We begin with a 70-residue minibinder, modelled against a DUF1694 domain-containing protein from Streptococcus. It lays a strand alongside a target strand and rests a helix against a target helix. All structures and binding effects here are inferred by computation, not observed in experiments.

The target sequence: MTLDKKIQQMAAGEHRLDPDQQRHYLGTFAERVVLLGTIADAQHPVFIKNLDTVLQDYHRKYAHLHLKLSARLDNALEISYLKAAQAIGIQATVVDEDKAQSPYGFVLHTDKAEQLSEIEVQELYPDYFVDEPTQPTKKSLWKKLFG

The starting binder: MTKEELAEEAFELYERSDGSSVSFELPLDDDEDGELEIEIYFDPSSSEERIRRRLLRTIDKEYAILKALQ

Predicted structure:
Amino acid sequence: MTLDKKIQQMAAGEHRLDPDQQRHYLGTFAERVVLLGTIADAQHPVFIKNLDTVLQDYHRKYAHLHLKLSARLDNALEISYLKAAQAIGIQATVVDEDKAQSPYGFVLHTDKAEQLSEIEVQELYPDYFVDEPTQPTKKSLWKKLFG
Amino acid sequence: MTKEELAEEAFELYERSDGSSVSFELPLDDDEDGELEIEIYFDPSSSEERIRRRLLRTIDKEYAILKALQ
């Protein structure tokens, strides 16, 4: 019933819009995507530190944003994304798939066909994907210094 | 509504459909919509037991996350 209604609405869109494409883009259609990142992109510490700024940039540009999150993200990371989206007023959905077919950790999309050619977060925000030098954990260093 | 009741409703919705997924919102209270939507995709060959198990596990996980956000 409800699922049939949703499938009927999706079938009215572009002919590329089938269940396999929706799984790939975490429940949305390719032409609606404005920004996406792989599971590895989503976990990058510099990107995470700047997540609020990235979401604000897109919230200013687009009226009706929706954030799709992969259930493959660990709980702490999922919480961070949900908090950032909530703070700005971006609607969010967590997408769980039984065979990790999607390469993406997050997908940011609108309600209409934007048909953008550049949507990959590493290409649009390359400064947020610079590797930081390897260092011991701060807690381990604290124990050595004070312990 | 309990997590088990929600999982069974989602299972019945999925079983009656000819789609590949089910989506629903997690209720925070009986009178309020949840702030988190969940969409779950299933392999067409999944057994009923596997589908129910995944529904309950995912609901349990995400409910804990939603509570942590409040």

On the binder's second strand, Glu37, Glu39 and Tyr41 form backbone hydrogen bonds along target Val94 and Asp96. On its second helix, Arg54 and Lys61 make salt bridges with target Asp96 and Glu78 respectively, while Ile65 and Leu69 cover the patch around target Ile79 and Leu82. Each step mutates the best design so far, which we call the incumbent.

Our first step is Leu36→Thr + Leu69→Phe, and predicted binding is weaker. The strand's Leu36 rests on target Leu82, which the smaller, more polar threonine only grazes. At the helix end, phenylalanine trades target Ile79 for Gln86. The pose shifts and Lys61 loses its salt bridge, so poorer packing and lost charge pairing may both contribute.

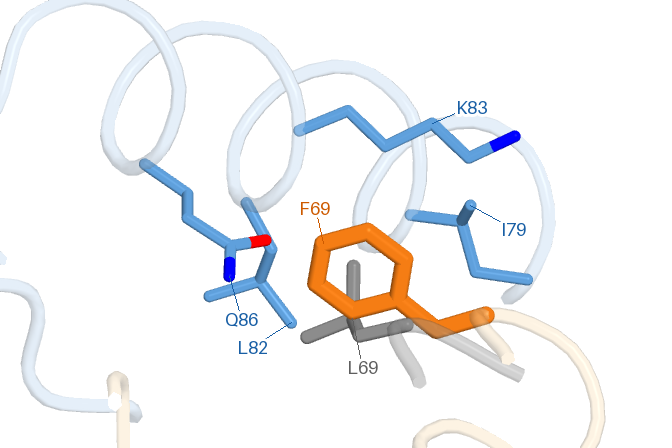
Leu69→Phe beside target Ile79, Leu82, Lys83 and Gln86, with the old side chain gray, the new one orange and target residues blue. Here and below, any dashes link polar atoms that lie close in one sampled model; only those that persist from model to model count as bonds in the text.

With Tyr41→Asp + Glu62→Asn, computed binding goes down. The tyrosine lies against target Arg23, Val95 and Glu97. In a shifted pose, aspartate forms salt bridges with target Arg16 and Arg23, but leaves Val95 and puts negative charge near Glu97. Asn62 also gives up the contact with target Val94. The new charge pairs apparently cannot cover these costs.

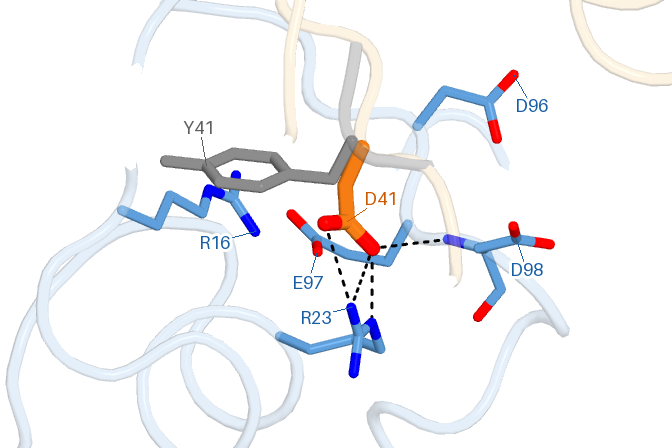
Tyr41→Asp near target Arg16, Arg23 and Glu97, with the old binder laid onto the new pose.

Next comes Ser20→Pro + Lys61→Arg, which is expected to enhance affinity. In a binder loop, a serine that scarcely reaches the target becomes a proline resting on target Pro19. Arginine keeps lysine's bonds to target Ala71 and Glu78, and adds hydrogen bonds to Asn75 and the Leu73 backbone, as suits its broad guanidinium group. The pose adjusts, and either mutation could be responsible. Both are carried forward.

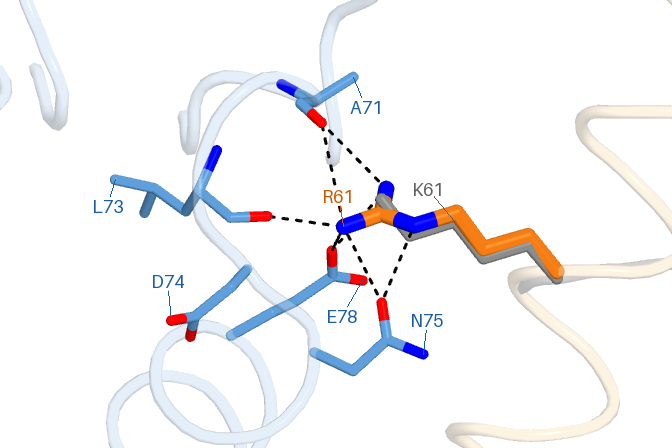
Lys61→Arg among target Ala71, Leu73, Asn75 and Glu78.

For Ile38→His + Ile40→Lys, predicted affinity is far lower. In the incumbent, Ile38 only brushes the target strand, and Ile40 leans on target Asp96. The mutant cannot be placed reliably, so we have no new contacts to read. Perhaps these hydrophobic, strand-favoring isoleucines support the binder's own fold.

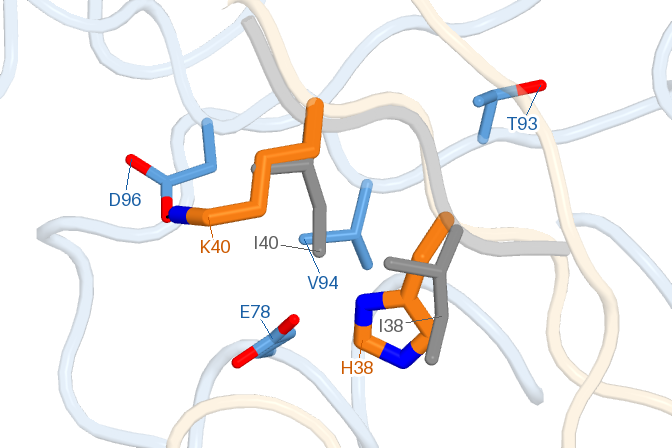
Ile38→His + Ile40→Lys, with target Glu78, Thr93, Val94 and Asp96.

Ile40→Phe + Asp43→Asn leaves computed binding about level. Phenylalanine meets target Asp96 as isoleucine does, suggesting room for a larger hydrophobic side chain, and the neutral Asn43 settles against target Asp98. A shift also pairs binder Glu39 with target Lys68, but these additions bring no net gain, and the incumbent stays.

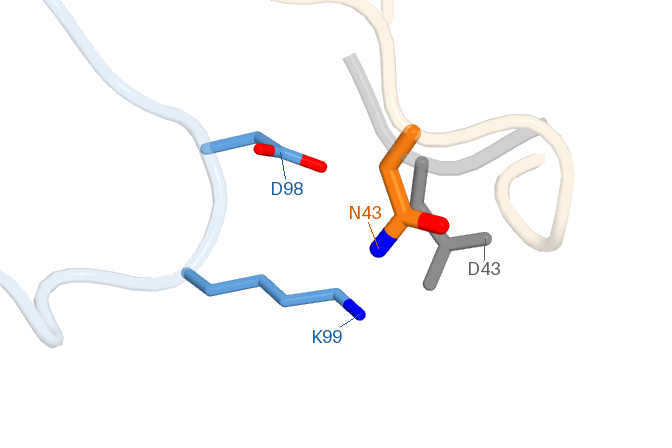
Asp43→Asn next to target Asp98 and Lys99.

Now take Ile40→Val + Tyr41→Trp, where the predicted effect is neutral. Valine still reaches target Asp96. The larger ring at 41 gains target Pro19 and loses Val95, while the backbone pairing holds. This looks like an even exchange of packing, and neither mutation is kept.

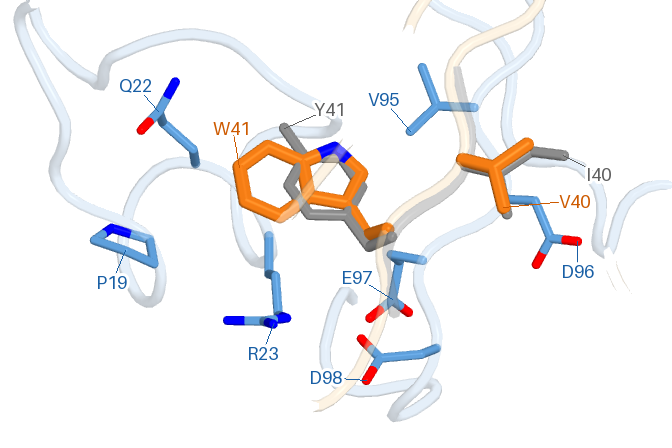
Ile40→Val + Tyr41→Trp, with target Pro19, Gln22, Arg23, Val95 and Asp96.

With Glu37→Asn + Tyr41→Trp, predicted affinity is essentially unchanged. Asparagine swaps a hydrogen bond to target Thr93 for one to the Ala92 backbone, and tryptophan repeats its exchange. Position 37 keeps its main-chain bond to target Val94, which may matter more than its side chain.

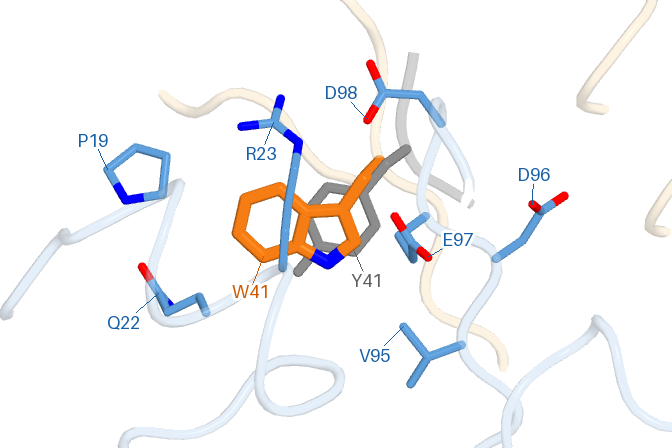
Tyr41→Trp among target Pro19, Gln22, Arg23 and Glu97.

Glu39→Asp + Phe42→Tyr is expected to reduce affinity sharply. The pose shifts, yet position 39 still pairs with target Val94 and Asp96, and the backbone at 42 still bonds to target Arg23. The contacts do not explain the loss. Aspartate's low preference for strands is one possibility, but we cannot separate it from the added hydroxyl at 42.

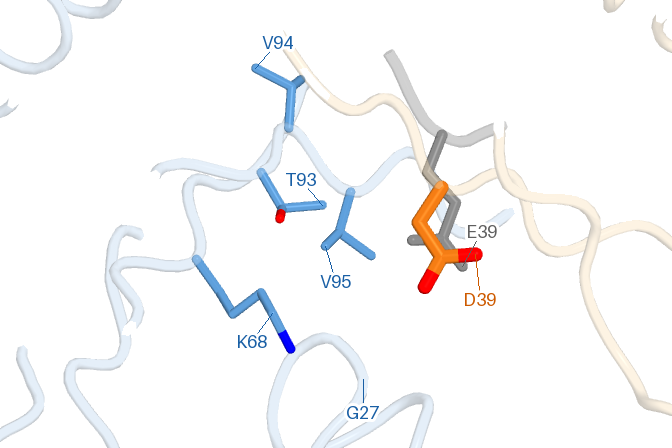
Glu39→Asp near target Lys68, Thr93, Val94 and Val95.

The predicted effect of Tyr41→Phe + Glu62→Lys is negative. Phenylalanine preserves the tyrosine's contacts, and lysine turns a like-charge encounter with target Glu78 into a salt bridge. However, the pose moves, binder positions 36 and 62 leave target Val94, and Arg61 loses its hydrogen bonds to target Leu73 and Asn75. Relieving one repulsion may have unsettled the surrounding interactions.

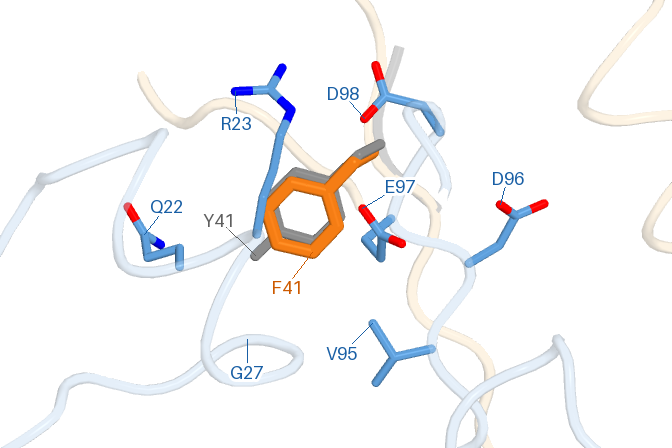
Tyr41→Phe with target Gln22, Arg23, Gly27, Val95 and Glu97.

After Leu36→Gln + Glu37→Asp, predicted binding is much the same. Glutamine keeps contact with target Leu82, though not Val94; its length may let it do what threonine did not. Aspartate moves a hydrogen bond from target Thr93 to Gln91, with the strand pairing intact. We keep the incumbent.

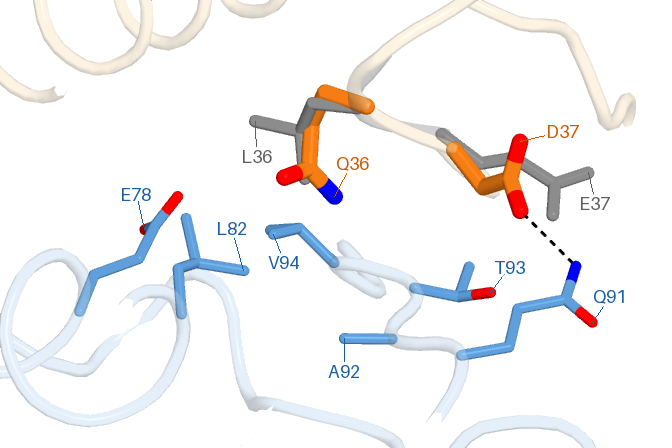
Leu36→Gln + Glu37→Asp beside target Leu82, Gln91, Thr93 and Val94.

At the helix end, Ala68→Arg + Leu69→Phe makes no clear difference to predicted affinity. Phenylalanine again leaves target Ile79 for Gln86, but the long Arg68 now covers Ile79. So Phe69 is tolerated in this setting, possibly because its neighbor compensates. Neither is adopted.

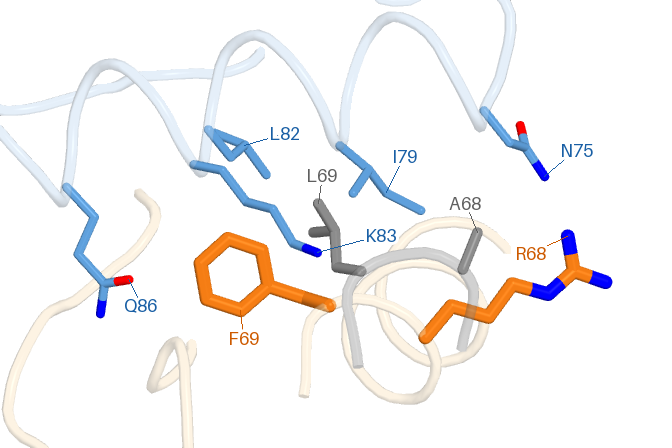
Ala68→Arg + Leu69→Phe along target Ile79, Leu82, Lys83 and Gln86.

Computed binding holds steady with Tyr41→His + Arg54→Asn. Histidine covers less of the target, and asparagine gives up the salt bridge to target Asp96. Meanwhile the pose shifts, and binder Phe42, Ser46 and the backbone at 41 engage target Asp98. These gains may offset the losses, and the incumbent stands.

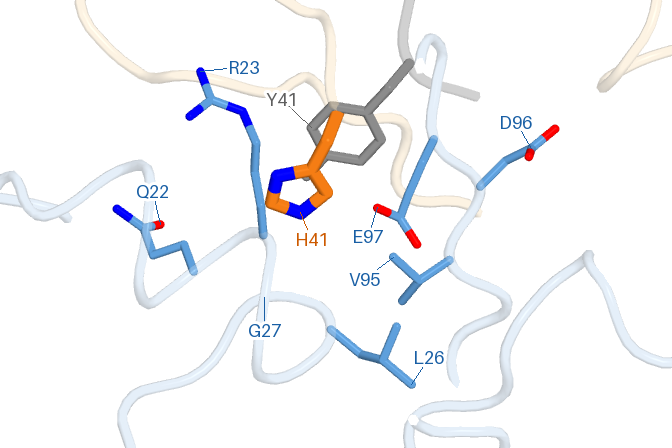
Tyr41→His near target Gln22, Arg23, Val95 and Asp96.

With Gly19→Glu + Arg54→Phe, computed binding goes up. Loop position 19 has no lasting target contact before or after. Phenylalanine replaces the salt bridge with packing along target Asp96, Glu97 and Asp98; even acidic residues offer a ring some carbon surface. Binder Tyr41, Phe42 and Ser46 also gain contacts with Asp98. That points toward Phe54, although an indirect role for Glu19 remains possible. Both join the incumbent.

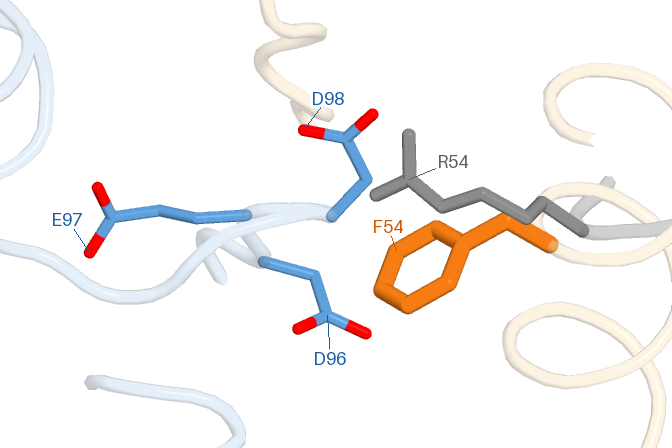
Arg54→Phe against target Asp96, Glu97 and Asp98.

On this background, Tyr41→Trp + Ser46→Ala has a neutral predicted effect. Tryptophan exchanges target Val95 and Glu97 for Pro19 and Gln22, keeping its backbone bonds. Alanine cannot make serine's hydrogen bond to target Asp98, which suggests that bond is dispensable here. The pair is set aside.

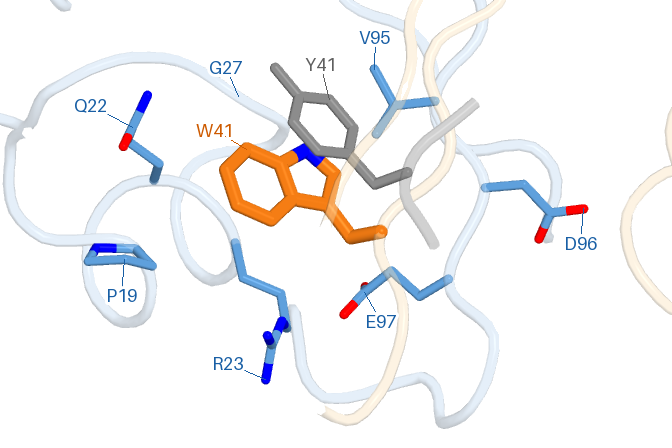
Tyr41→Trp beside target Pro19, Gln22, Arg23 and Gly27.

Ser17→Gly + Tyr41→Trp leaves predicted affinity where it is. Neither residue at loop position 17 holds on to the target, and tryptophan makes the same trade as in the previous step. The larger ring seems to fit without adding anything, so tyrosine stays.

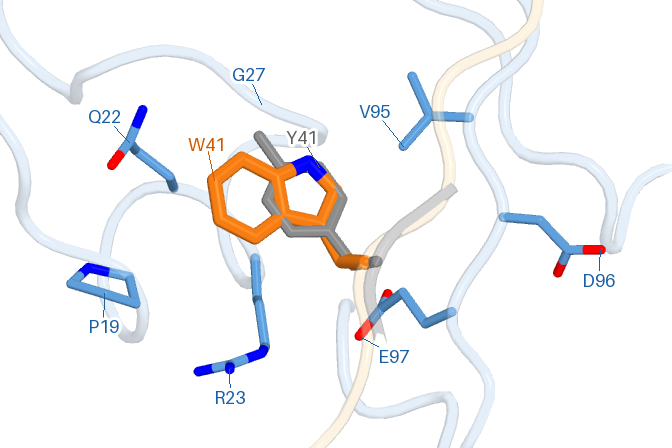
Tyr41→Trp with target Pro19, Gln22, Val95 and Glu97.

For Glu15→Met + Tyr41→Trp, predicted binding is much weaker. Glu15, on the first helix, has no stable target partner, whereas methionine meets target Thr2 and Leu3 in a shifted pose. Binder Asp43 and Arg50 lose hydrogen bonds to target Asp98. Because tryptophan is tolerated in its other pairings, suspicion falls on Met15 or the combination, which may draw the binder out of position.

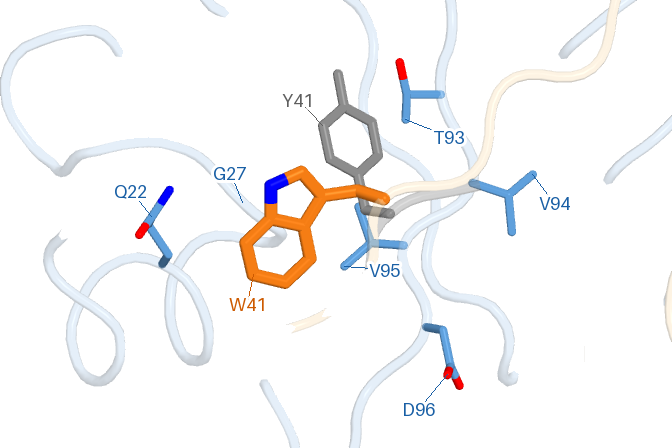
Tyr41→Trp near target Gln22, Gly27, Val94 and Val95, with the old binder laid onto the new pose.

Ser46→Leu + Glu62→Asp lowers predicted affinity. Leucine touches target Asp98 but cannot replace serine's hydrogen bond, and binder Arg50 loses its bonds to that same aspartate. The shorter Asp62 no longer crowds target Glu78, but hardly reaches Val94. Either site could account for the decline.

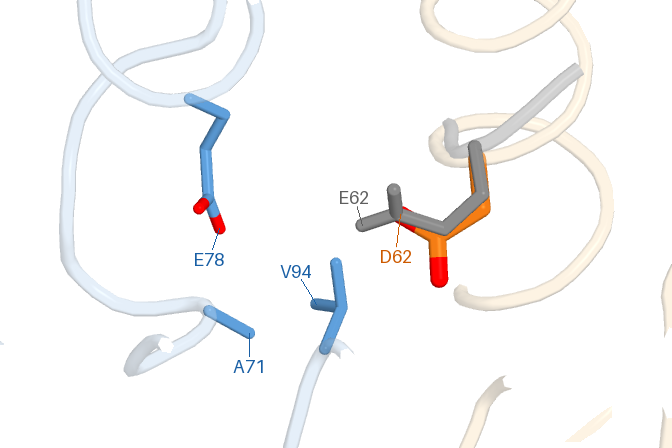
Glu62→Asp with target Ala71, Glu78 and Val94.

With Glu62→His + Ile65→Leu, computed binding goes down steeply. In the incumbent, Glu62 lies on target Val94, and Ile65 nestles among target Asn75, Glu78 and Ile79. The mutant docks differently, with histidine on target Ile79 and leucine on Ala76. Side-chain shape on this helix face probably helps set the pose, though the two effects cannot be separated.

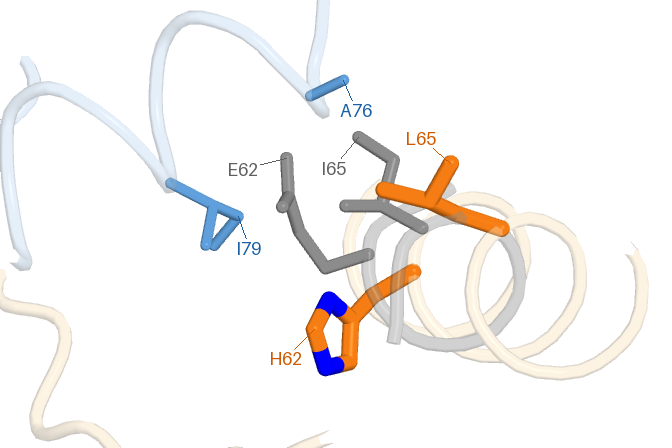
Glu62→His + Ile65→Leu by target Ala76 and Ile79, with the old binder laid onto the new pose.

Phe54→Arg + Arg61→Lys restores two starting residues, and the predicted effect is negative. Arg54 forms salt bridges with target Asp96 and Asp98, but binder Tyr41, Phe42 and Ser46 lose their Asp98 contacts. Lysine lacks the hydrogen bonds to target Leu73 and Asn75. Since Glu19 and Pro20 remain, this supports a contribution from Phe54 and Arg61 as a pair, without telling us the share of each.

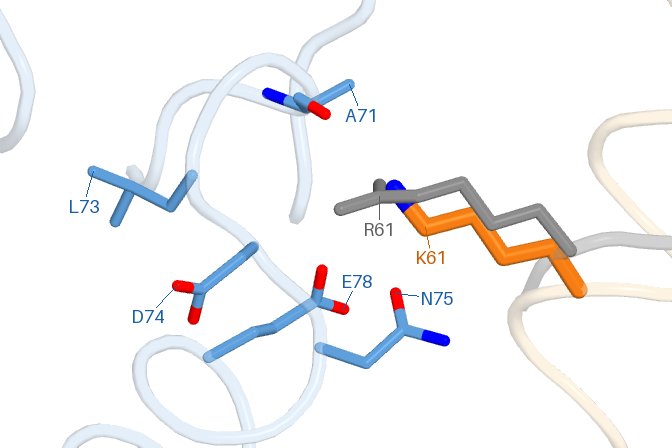
Arg61→Lys among target Ala71, Leu73, Asn75 and Glu78.

The best design overall therefore carries Gly19→Glu + Ser20→Pro + Arg54→Phe + Lys61→Arg. Its predicted binding is stronger than the starting design's, and its interface is modelled with confidence.

The final binder: MTKEELAEEAFELYERSDEPSVSFELPLDDDEDGELEIEIYFDPSSSEERIRRFLLRTIDREYAILKALQ

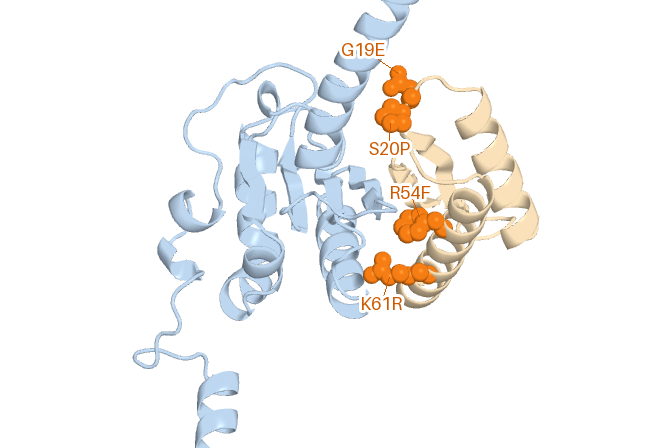
The whole final complex, with the target pale blue, the binder pale orange and side chains that differ from the start as orange spheres.

So what does this target want? The predictions favor a binder strand whose positions 37, 39 and 41 pair with the target backbone from Val94 to Asp98. Position 37 accepts several polar side chains, 40 accepts hydrophobic ones of different sizes, and 36 seems to need enough reach for target Leu82. At 41 they favor a ring, with no alternative showing an advantage over tyrosine.

On the helix, the predictions favor phenylalanine at 54 along target Asp96 to Asp98, together with arginine at 61 bonding to target Glu78, Asn75 and the nearby backbone. Glutamate remains the choice at 62 despite the neighboring negative charge: every replacement tried accompanies weaker predicted binding, though always alongside another mutation. Hydrophobic Ile65 and Leu69 cover the target helix, while Asp43, Arg50 and Thr58 provide polar partners for target Lys99, Asp98 and Asp96.

The combinations they most disfavor put polar or charged residues at 38 and 40, aspartate at 39 with tyrosine at 42, methionine at 15 with tryptophan at 41, or histidine at 62 with leucine at 65. They also caution against judging a design by its salt bridges, since a new charge pair repeatedly comes with lower predicted affinity when nearby packing or hydrogen bonds are lost.